Editing an antibody Fv against a HicB-like antitoxin

Target, the HicB-like antitoxin domain-containing protein from Exiguobacterium: MQKFKYYAVITPDLEDGGFLVRFPDLENVYTEGETLLESVKHAEEVLESMLEVMIDYNDEFSPPSPVSEITIAEGESLVAVEVNVTPKGTTGDFRR

Starting Fv: VH: QVHLVQSGAEVKKPGASVKVSCKASGYTFTDGYIHWVRQAPGQRLEWMGWIDLKNGNTRYSQKFQDRVTITRDTSASTAYMELSSLRSEDTAVYYCALEFFSPGARLKVIWGQGTMVTVSS VL: DIVMTQSPDSLAVSLGERATINCKSSQNLSKSLAALIHLAWYQQKPGQPPKLLFYWASRRASGVPDRFSGSGSGTDFTLTISSLQAEDVAVYYCHQQYYNVETFGGGTKVEIK

Co-folded model of the target and the binder:
Amino acid sequence: MQKFKYYAVITPDLEDGGFLVRFPDLENVYTEGETLLESVKHAEEVLESMLEVMIDYNDEFSPPSPVSEITIAEGESLVAVEVNVTPKGTTGDFRR
Amino acid sequence: QVHLVQSGAEVKKPGASVKVSCKASGYTFTDGYIHWVRQAPGQRLEWMGWIDLKNGNTRYSQKFQDRVTITRDTSASTAYMELSSLRSEDTAVYYCALEFFSPGARLKVIWGQGTMVTVSS
Amino acid sequence: DIVMTQSPDSLAVSLGERATINCKSSQNLSKSLAALIHLAWYQQKPGQPPKLLFYWASRRASGVPDRFSGSGSGTDFTLTISSLQAEDVAVYYCHQQYYNVETFGGGTKVEIK
Repeated sequence: MQKFKYYAVITPDLEDGGFLVRFPDLENVYTEGETLLESVKHAEEVLESMLEVMIDYNDEFSPPSPVSEITIAEGESLVAVEVNVTPKGTTGDFRR
Repeated sequence: QVHLVQSGAEVKKPGASVKVSCKASGYTFTDGYIHWVRQAPGQRLEWMGWIDLKNGNTRYSQKFQDRVTITRDTSASTAYMELSSLRSEDTAVYYCALEFFSPGARLKVIWGQGTMVTVSS
Repeated sequence: DIVMTQSPDSLAVSLGERATINCKSSQNLSKSLAALIHLAWYQQKPGQPPKLLFYWASRRASGVPDRFSGSGSGTDFTLTISSLQAEDVAVYYCHQQYYNVETFGGGTKVEIK
């Protein structure tokens, strides 16, 4: 079991409502939610699932940036997201 | 308006290198990605790699990682792709593409006009 | 790498009729219910760079006509043109961007019958 903590940036969708969630250090990891609270829940789910995949395939991914290096625009929220990931490669049986 | 203008066509011999530039107007290199994609005549699009404009980090396609270098010059709003050890099969149009989120969480992808690189002996 | 397989290779459709383009990935692109699917569609006309039509499988890019729709999940994705117009003659590419590695499909050439 490994613990990971990344910052997510949550951006309101001013045209259609709701929120886009992105991770500055993990490109192509995105989710969305209808409310800010739902968006944080989805951020936790997507971070865990995507890190699990990357670890299971031994893919490289960036370490988290310090908060001081993350710039957000007016109206955006910055949220620390912490997840625990258990690599499936040690059991092997259920991935096939 | 965001525009990408690429350097002009090049003719190279096998074994040489080529460096293609991609200059953005109307966009400051503070976030987003520049992708490099090539297309040989009559063939599909082929992704080569990207550079994260915020920090300069790169990712390369496994096929090209030993021969491609992608860089940027933030003060000039210009990205570069250098491909070394050229072969005839590297003859293609090389595109840069800028990927960014516009206000309101909308993804935009703006493409340069393409640069023809011909490799012949 | 993830292989993207398009079908058909070419398609001839009468003006005003439906065109359907399929794209199949070698791996499941839907990794969690919350994750946005990293699949895009591009249109490319001769001598021009590609133009983005859809991203995240079904999210329409700015300026794309309503007759285009994108759908699908998992390994199977579809681009549909409900009523083909003359300006829609092009090659269409699907594209995946799973984990910082991107691949394009082989393309589907759409022509007027």

The site spanned target strands (T11, L20, Y30 to E32), a helical face (H42 to V53) and acidic loops (E15, D16, E27, D59). Binder residues are marked heavy or light, unmarked residues are the target's, and numbering is sequential along each chain. All structures and outcomes here were predicted by computation, and none was measured. Each design was compared with the template, the best sequence up to that point.

Design 1. Light K31->L edited a CDR-L1 lysine that only grazed M50. Computed binding went up, and this became the template. The leucine lay against S49 and M50, while light S32 gave up its hydrogen bond to S49 and rested on E45. A nonpolar side chain probably suited the methionine better than a charged one.

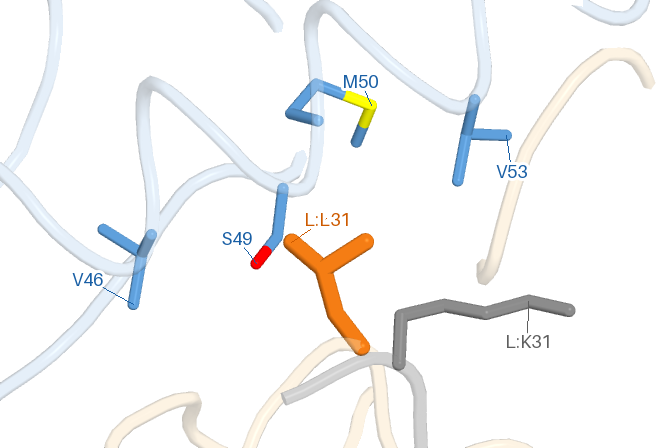
Light K31->L near S49 and M50, with the old side chain gray, the new one orange and target residues blue. Only one of the repeated predictions is pictured each time, with dashes for its possible hydrogen bonds; the text goes by what most predictions agree on, which may be fewer bonds.

Design 2. Light L31->Q + light S32->T + light A35->G edited the leucine on S49 and M50, a serine hydrogen-bonded to E45, and an alanine skimming Y30, T31 and V46. The design was far inferior by the score. The glutamine found no steady partner, and the threonine touched M50 instead of E45. Losing both original contacts may have been the cost.

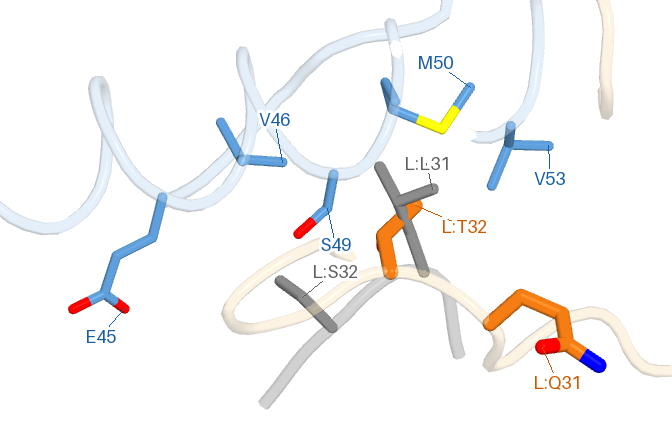
Light L31->Q and light S32->T beside E45, S49 and M50.

Design 3. Light L31->P + light A35->K + light Y98->F changed the same leucine and alanine, plus a CDR-L3 tyrosine brushing M50 and V53. The modelled interaction got weaker. The lysine reached V46 and M50, but neither proline nor phenylalanine held a contact. Light H38 and light W56 also lost contacts, suggesting a disturbance beyond the edited positions.

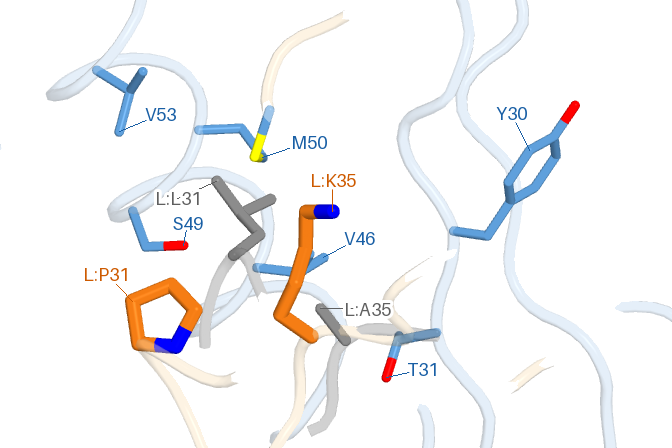
Light L31->P and light A35->K near V46, S49 and M50.

Design 4. Heavy R106->S + light L31->N replaced the CDR-H3 arginine salt-bridged to D13, E15 and D16, and the leucine on the helix. Computed binding went down sharply. The Fv could not be placed reliably, so the new contacts were unknown. Removing a charge pairing and a nonpolar contact together was a plausible cause.

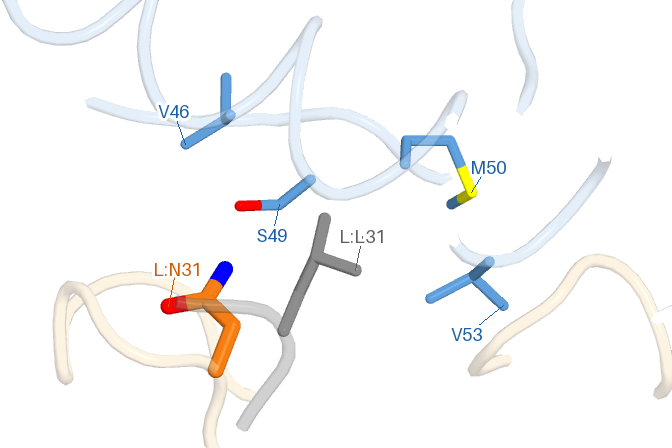
Light L31->N overlaid on the template's pose, near S49 and M50.

Design 5. Heavy A105->F + light L31->F + light S32->M enlarged residues touching T11 and L20, S49 and M50, and E45, respectively. The result was inferior by the score. All three touched more target residues, but heavy F101 lost L20 and R22, and light R59 traded its salt bridge with E32 for one with D13. The added bulk may have displaced useful neighbors.

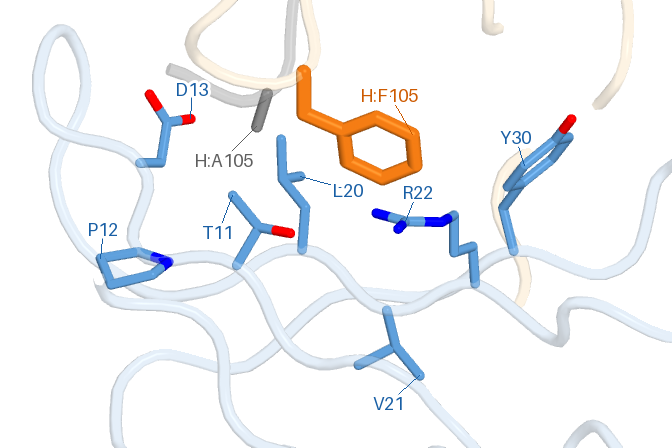
Heavy A105->F among T11, L20, R22 and Y30.

Design 6. Heavy Y33->F + heavy R59->Y + light L33->M edited a ring against E27, an arginine grazing E60, and a leucine whose backbone bonded to E45. Computed binding stayed about level, and the template was kept. The E27 and E45 contacts survived, as expected if they relied on ring and backbone. The new tyrosine hydrogen-bonded to D59 without evident net benefit.

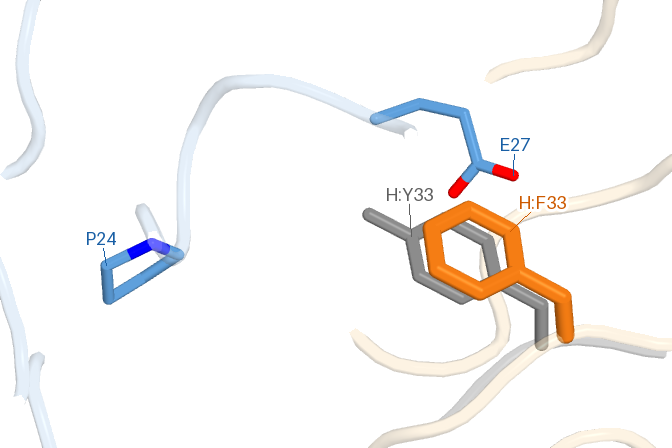
Heavy Y33->F beside P24 and E27.

Design 7. Light R59->L + light Y99->H + light N100->D edited E32's salt-bridge partner, a tyrosine spanning M50, V53, M54, Y57 and D59, and an asparagine near Y57 and D59. The modelled interaction got much weaker, with no dependable placement of the Fv. Removing a positive charge and adding a negative one probably suited this acidic surface poorly, though the ring change could also have mattered.

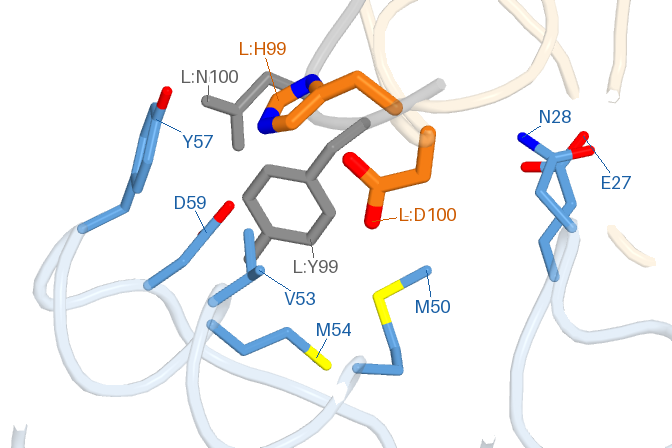
Light Y99->H and light N100->D overlaid on the template's pose, near V53, Y57 and D59.

Design 8. Heavy Y33->D + light L31->M + light S32->H changed the residues on E27, on S49 and M50, and on E45. Computed binding went down. The methionine kept only M50, and the histidine touched E45 and S49 without the serine's hydrogen bond. The aspartate sat close to E27, where like charges likely repelled.

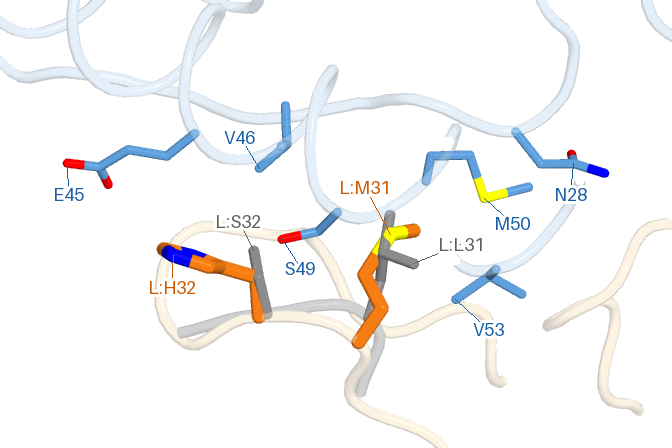
Light L31->M and light S32->H beside E45, S49 and M50.

Design 9. Light H38->L + light Y98->F edited a histidine that touched N28 and Y30 and hydrogen-bonded to the N28 backbone, and the tyrosine brushing M50 and V53. The pair was superior by the score and became the template. The leucine kept both neighbors without the bond, the phenylalanine had no steady contact, and the light Y99 backbone now bonded to N28. Nonpolar contact apparently sufficed at light 38, but the contacts did not clearly explain the gain.

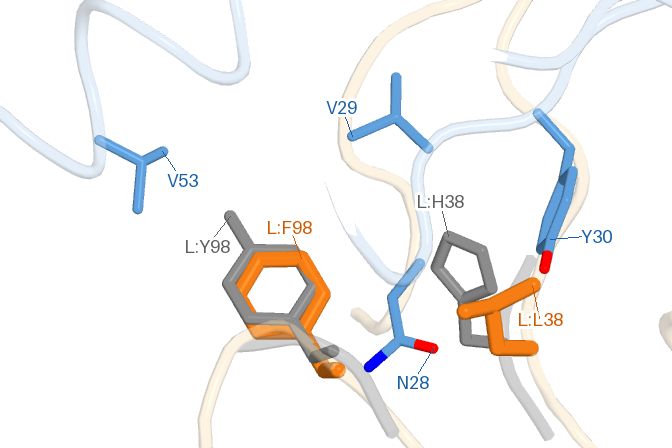
Light H38->L and light Y98->F with N28, Y30 and V53.

Design 10. Heavy N57->Y + light L36->G edited an asparagine grazing S62 and a leucine that lay over Y30, T31 and E32 and paired backbones with Y30. The modelled interaction weakened. The tyrosine reached S62 and P63. The glycine kept the backbone bond but lost the side-chain contacts, and light L33 and light A34 lost their bonds to E45. A looser CDR-L1 may have outweighed the heavy chain's gains.

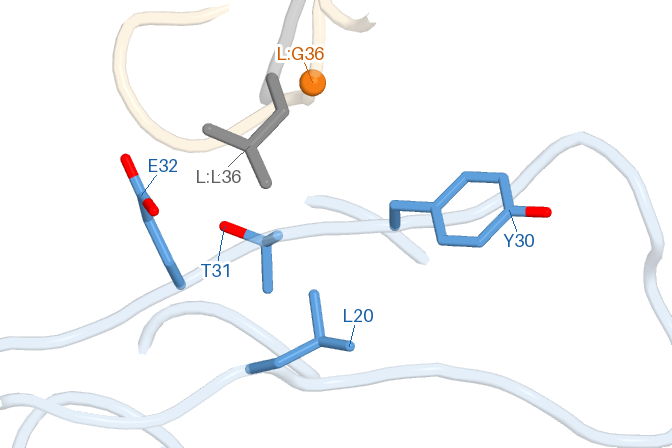
Light L36->G beside Y30, T31 and E32.

Design 11. Light S32->A + light A34->L + light Y99->F edited the serine bonded to E45, an alanine against H42 whose backbone bonded to T31 and E45, and the tyrosine reaching from M50 to a hydrogen bond with D59. Computed binding went up, giving a new template. The pose shifted: light A32 took over S49 and M50, light L31 moved to V53, and light L34 covered H42, E45 and V46. Light F99 kept only Y57 and D59, and heavy R59 gained a salt bridge with E60. Broader nonpolar coverage of the helix probably helped, though no edit was isolated.

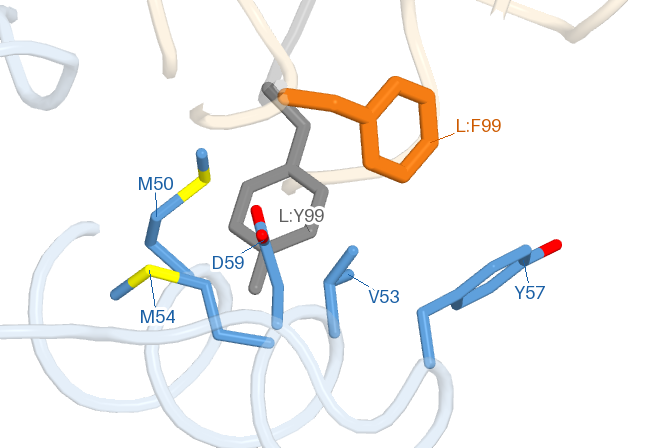
Light Y99->F near M50, V53, Y57 and D59.

Design 12. Heavy K54->N + light A61->Q edited a lysine that touched P24 and E69, salt-bridged D25 and hydrogen-bonded to S65, and an alanine with no steady contact. The score hardly moved, so the template stayed. The asparagine merely skimmed E69 and T71, and the glutamine found no partner. The lysine's contacts seemingly added little net benefit.

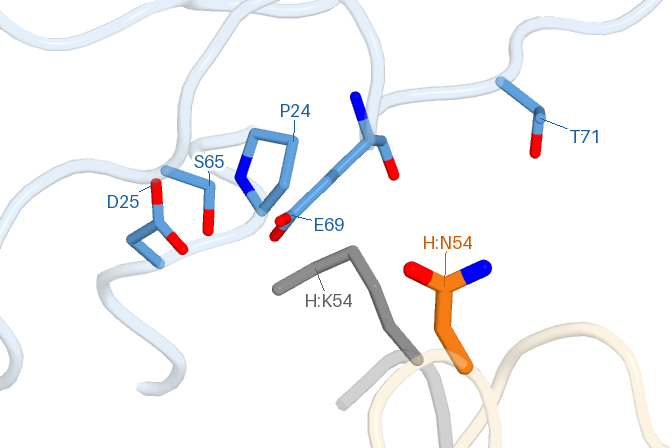
Heavy K54->N near P24, D25, S65 and E69.

Design 13. Heavy P103->S + heavy L107->R + light A61->Q changed three residues without lasting target contacts. Computed binding was essentially unchanged, and nothing was carried forward. The replacements also made no steady contact, which probably explained the tie.

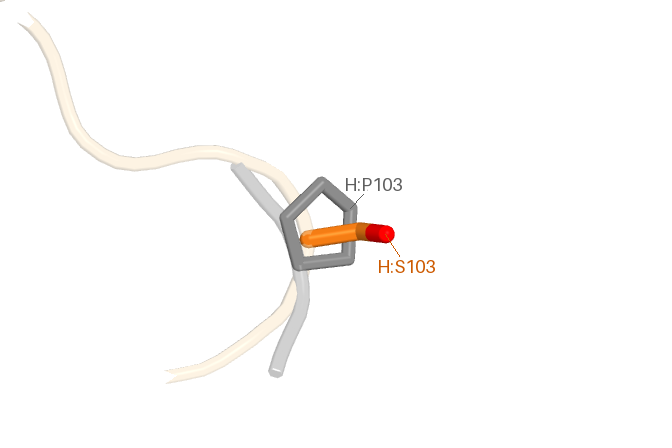
Heavy P103->S, with no target residue close enough to draw.

Design 14. Light N100->Y replaced an asparagine bonded to D59 through both backbone and side chain. The modelled interaction held steady, and the template remained. The tyrosine kept the backbone bond and leaned on E60, perhaps offsetting the lost side-chain bond.

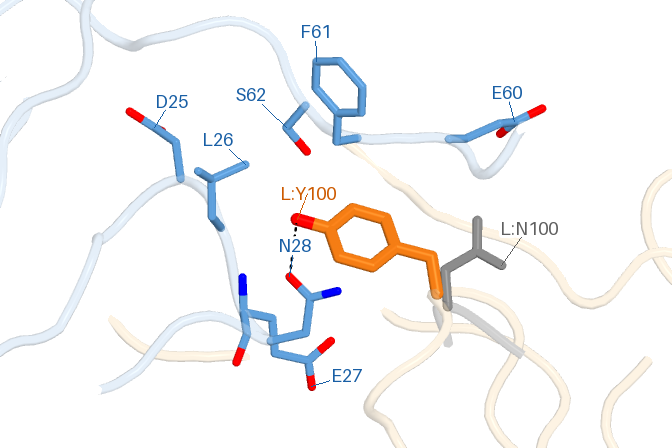
Light N100->Y near E27, N28 and E60.

Design 15. Light A61->Q alone changed the CDR-L2 alanine that lay off the interface. It was about equal by the score and was not kept. The glutamine again engaged nothing, consistent with a neutral position.

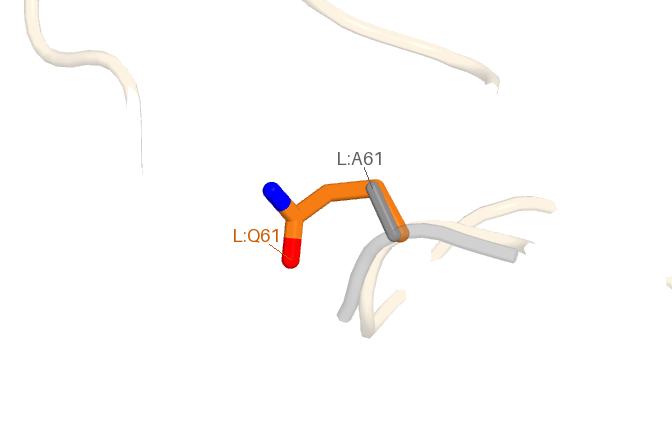
Light A61->Q, with no target residue within drawing range.

Design 16. Light L34->A + light N100->F edited the leucine on H42, E45 and V46 and the asparagine bonded to D59. Computed binding went down. The alanine regained a backbone bond to E45, but its side chain reached only H42. The phenylalanine touched E27 and lost both D59 bonds, and the heavy R59 bridge to E60 disappeared. Since light 100 had tolerated tyrosine, shrinking light 34 was a plausible cause, though not an isolated one.

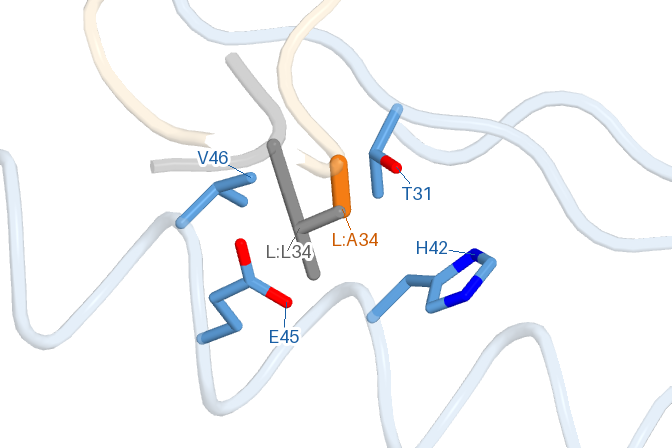
Light L34->A beside T31, H42, E45 and V46.

Design 11 was the best overall, far superior to the start by the score and with a confidently predicted interface. It carried light K31->L + S32->A + A34->L + H38->L + Y98->F + Y99->F, all on the light chain.

Final Fv: VH: QVHLVQSGAEVKKPGASVKVSCKASGYTFTDGYIHWVRQAPGQRLEWMGWIDLKNGNTRYSQKFQDRVTITRDTSASTAYMELSSLRSEDTAVYYCALEFFSPGARLKVIWGQGTMVTVSS VL: DIVMTQSPDSLAVSLGERATINCKSSQNLSLALLALILLAWYQQKPGQPPKLLFYWASRRASGVPDRFSGSGSGTDFTLTISSLQAEDVAVYYCHQQFFNVETFGGGTKVEIK

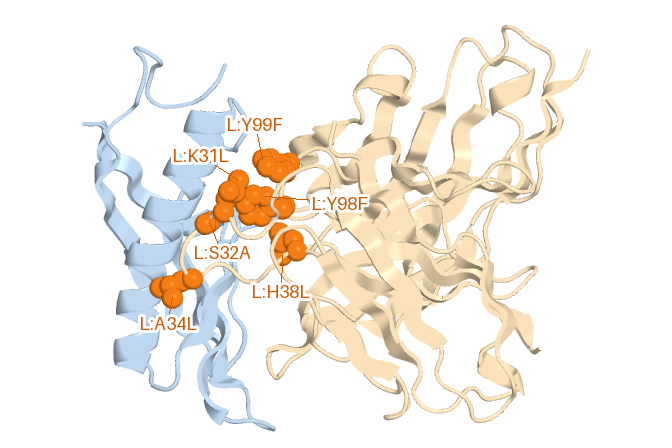
The final complex, with the target pale blue, the binder pale orange and the changed side chains as orange spheres.

The predictions favored a nonpolar CDR-L1 along the target helix and strand edge: leucine at light 31 and 34, a small alanine at light 32, and leucines at light 36 and 38 against Y30, with backbone bonds to Y30 and T31. Aromatic rings suited light 98 and 99 near M50, V53 and Y57, heavy 101 and light 56 over L20 and Y30, and heavy 33 and 50 against E27. The models also favored keeping arginine at heavy 106, facing D13, E15 and D16, and at light 59, facing E32. Heavy 54, 103 and 107 and light 61 tolerated the changes tried. They disfavored designs with aspartate near E27 or D59, a polar residue or proline at light 31, glycine at light 36, or several enlarged side chains at once, although each of these was seen only among combined edits.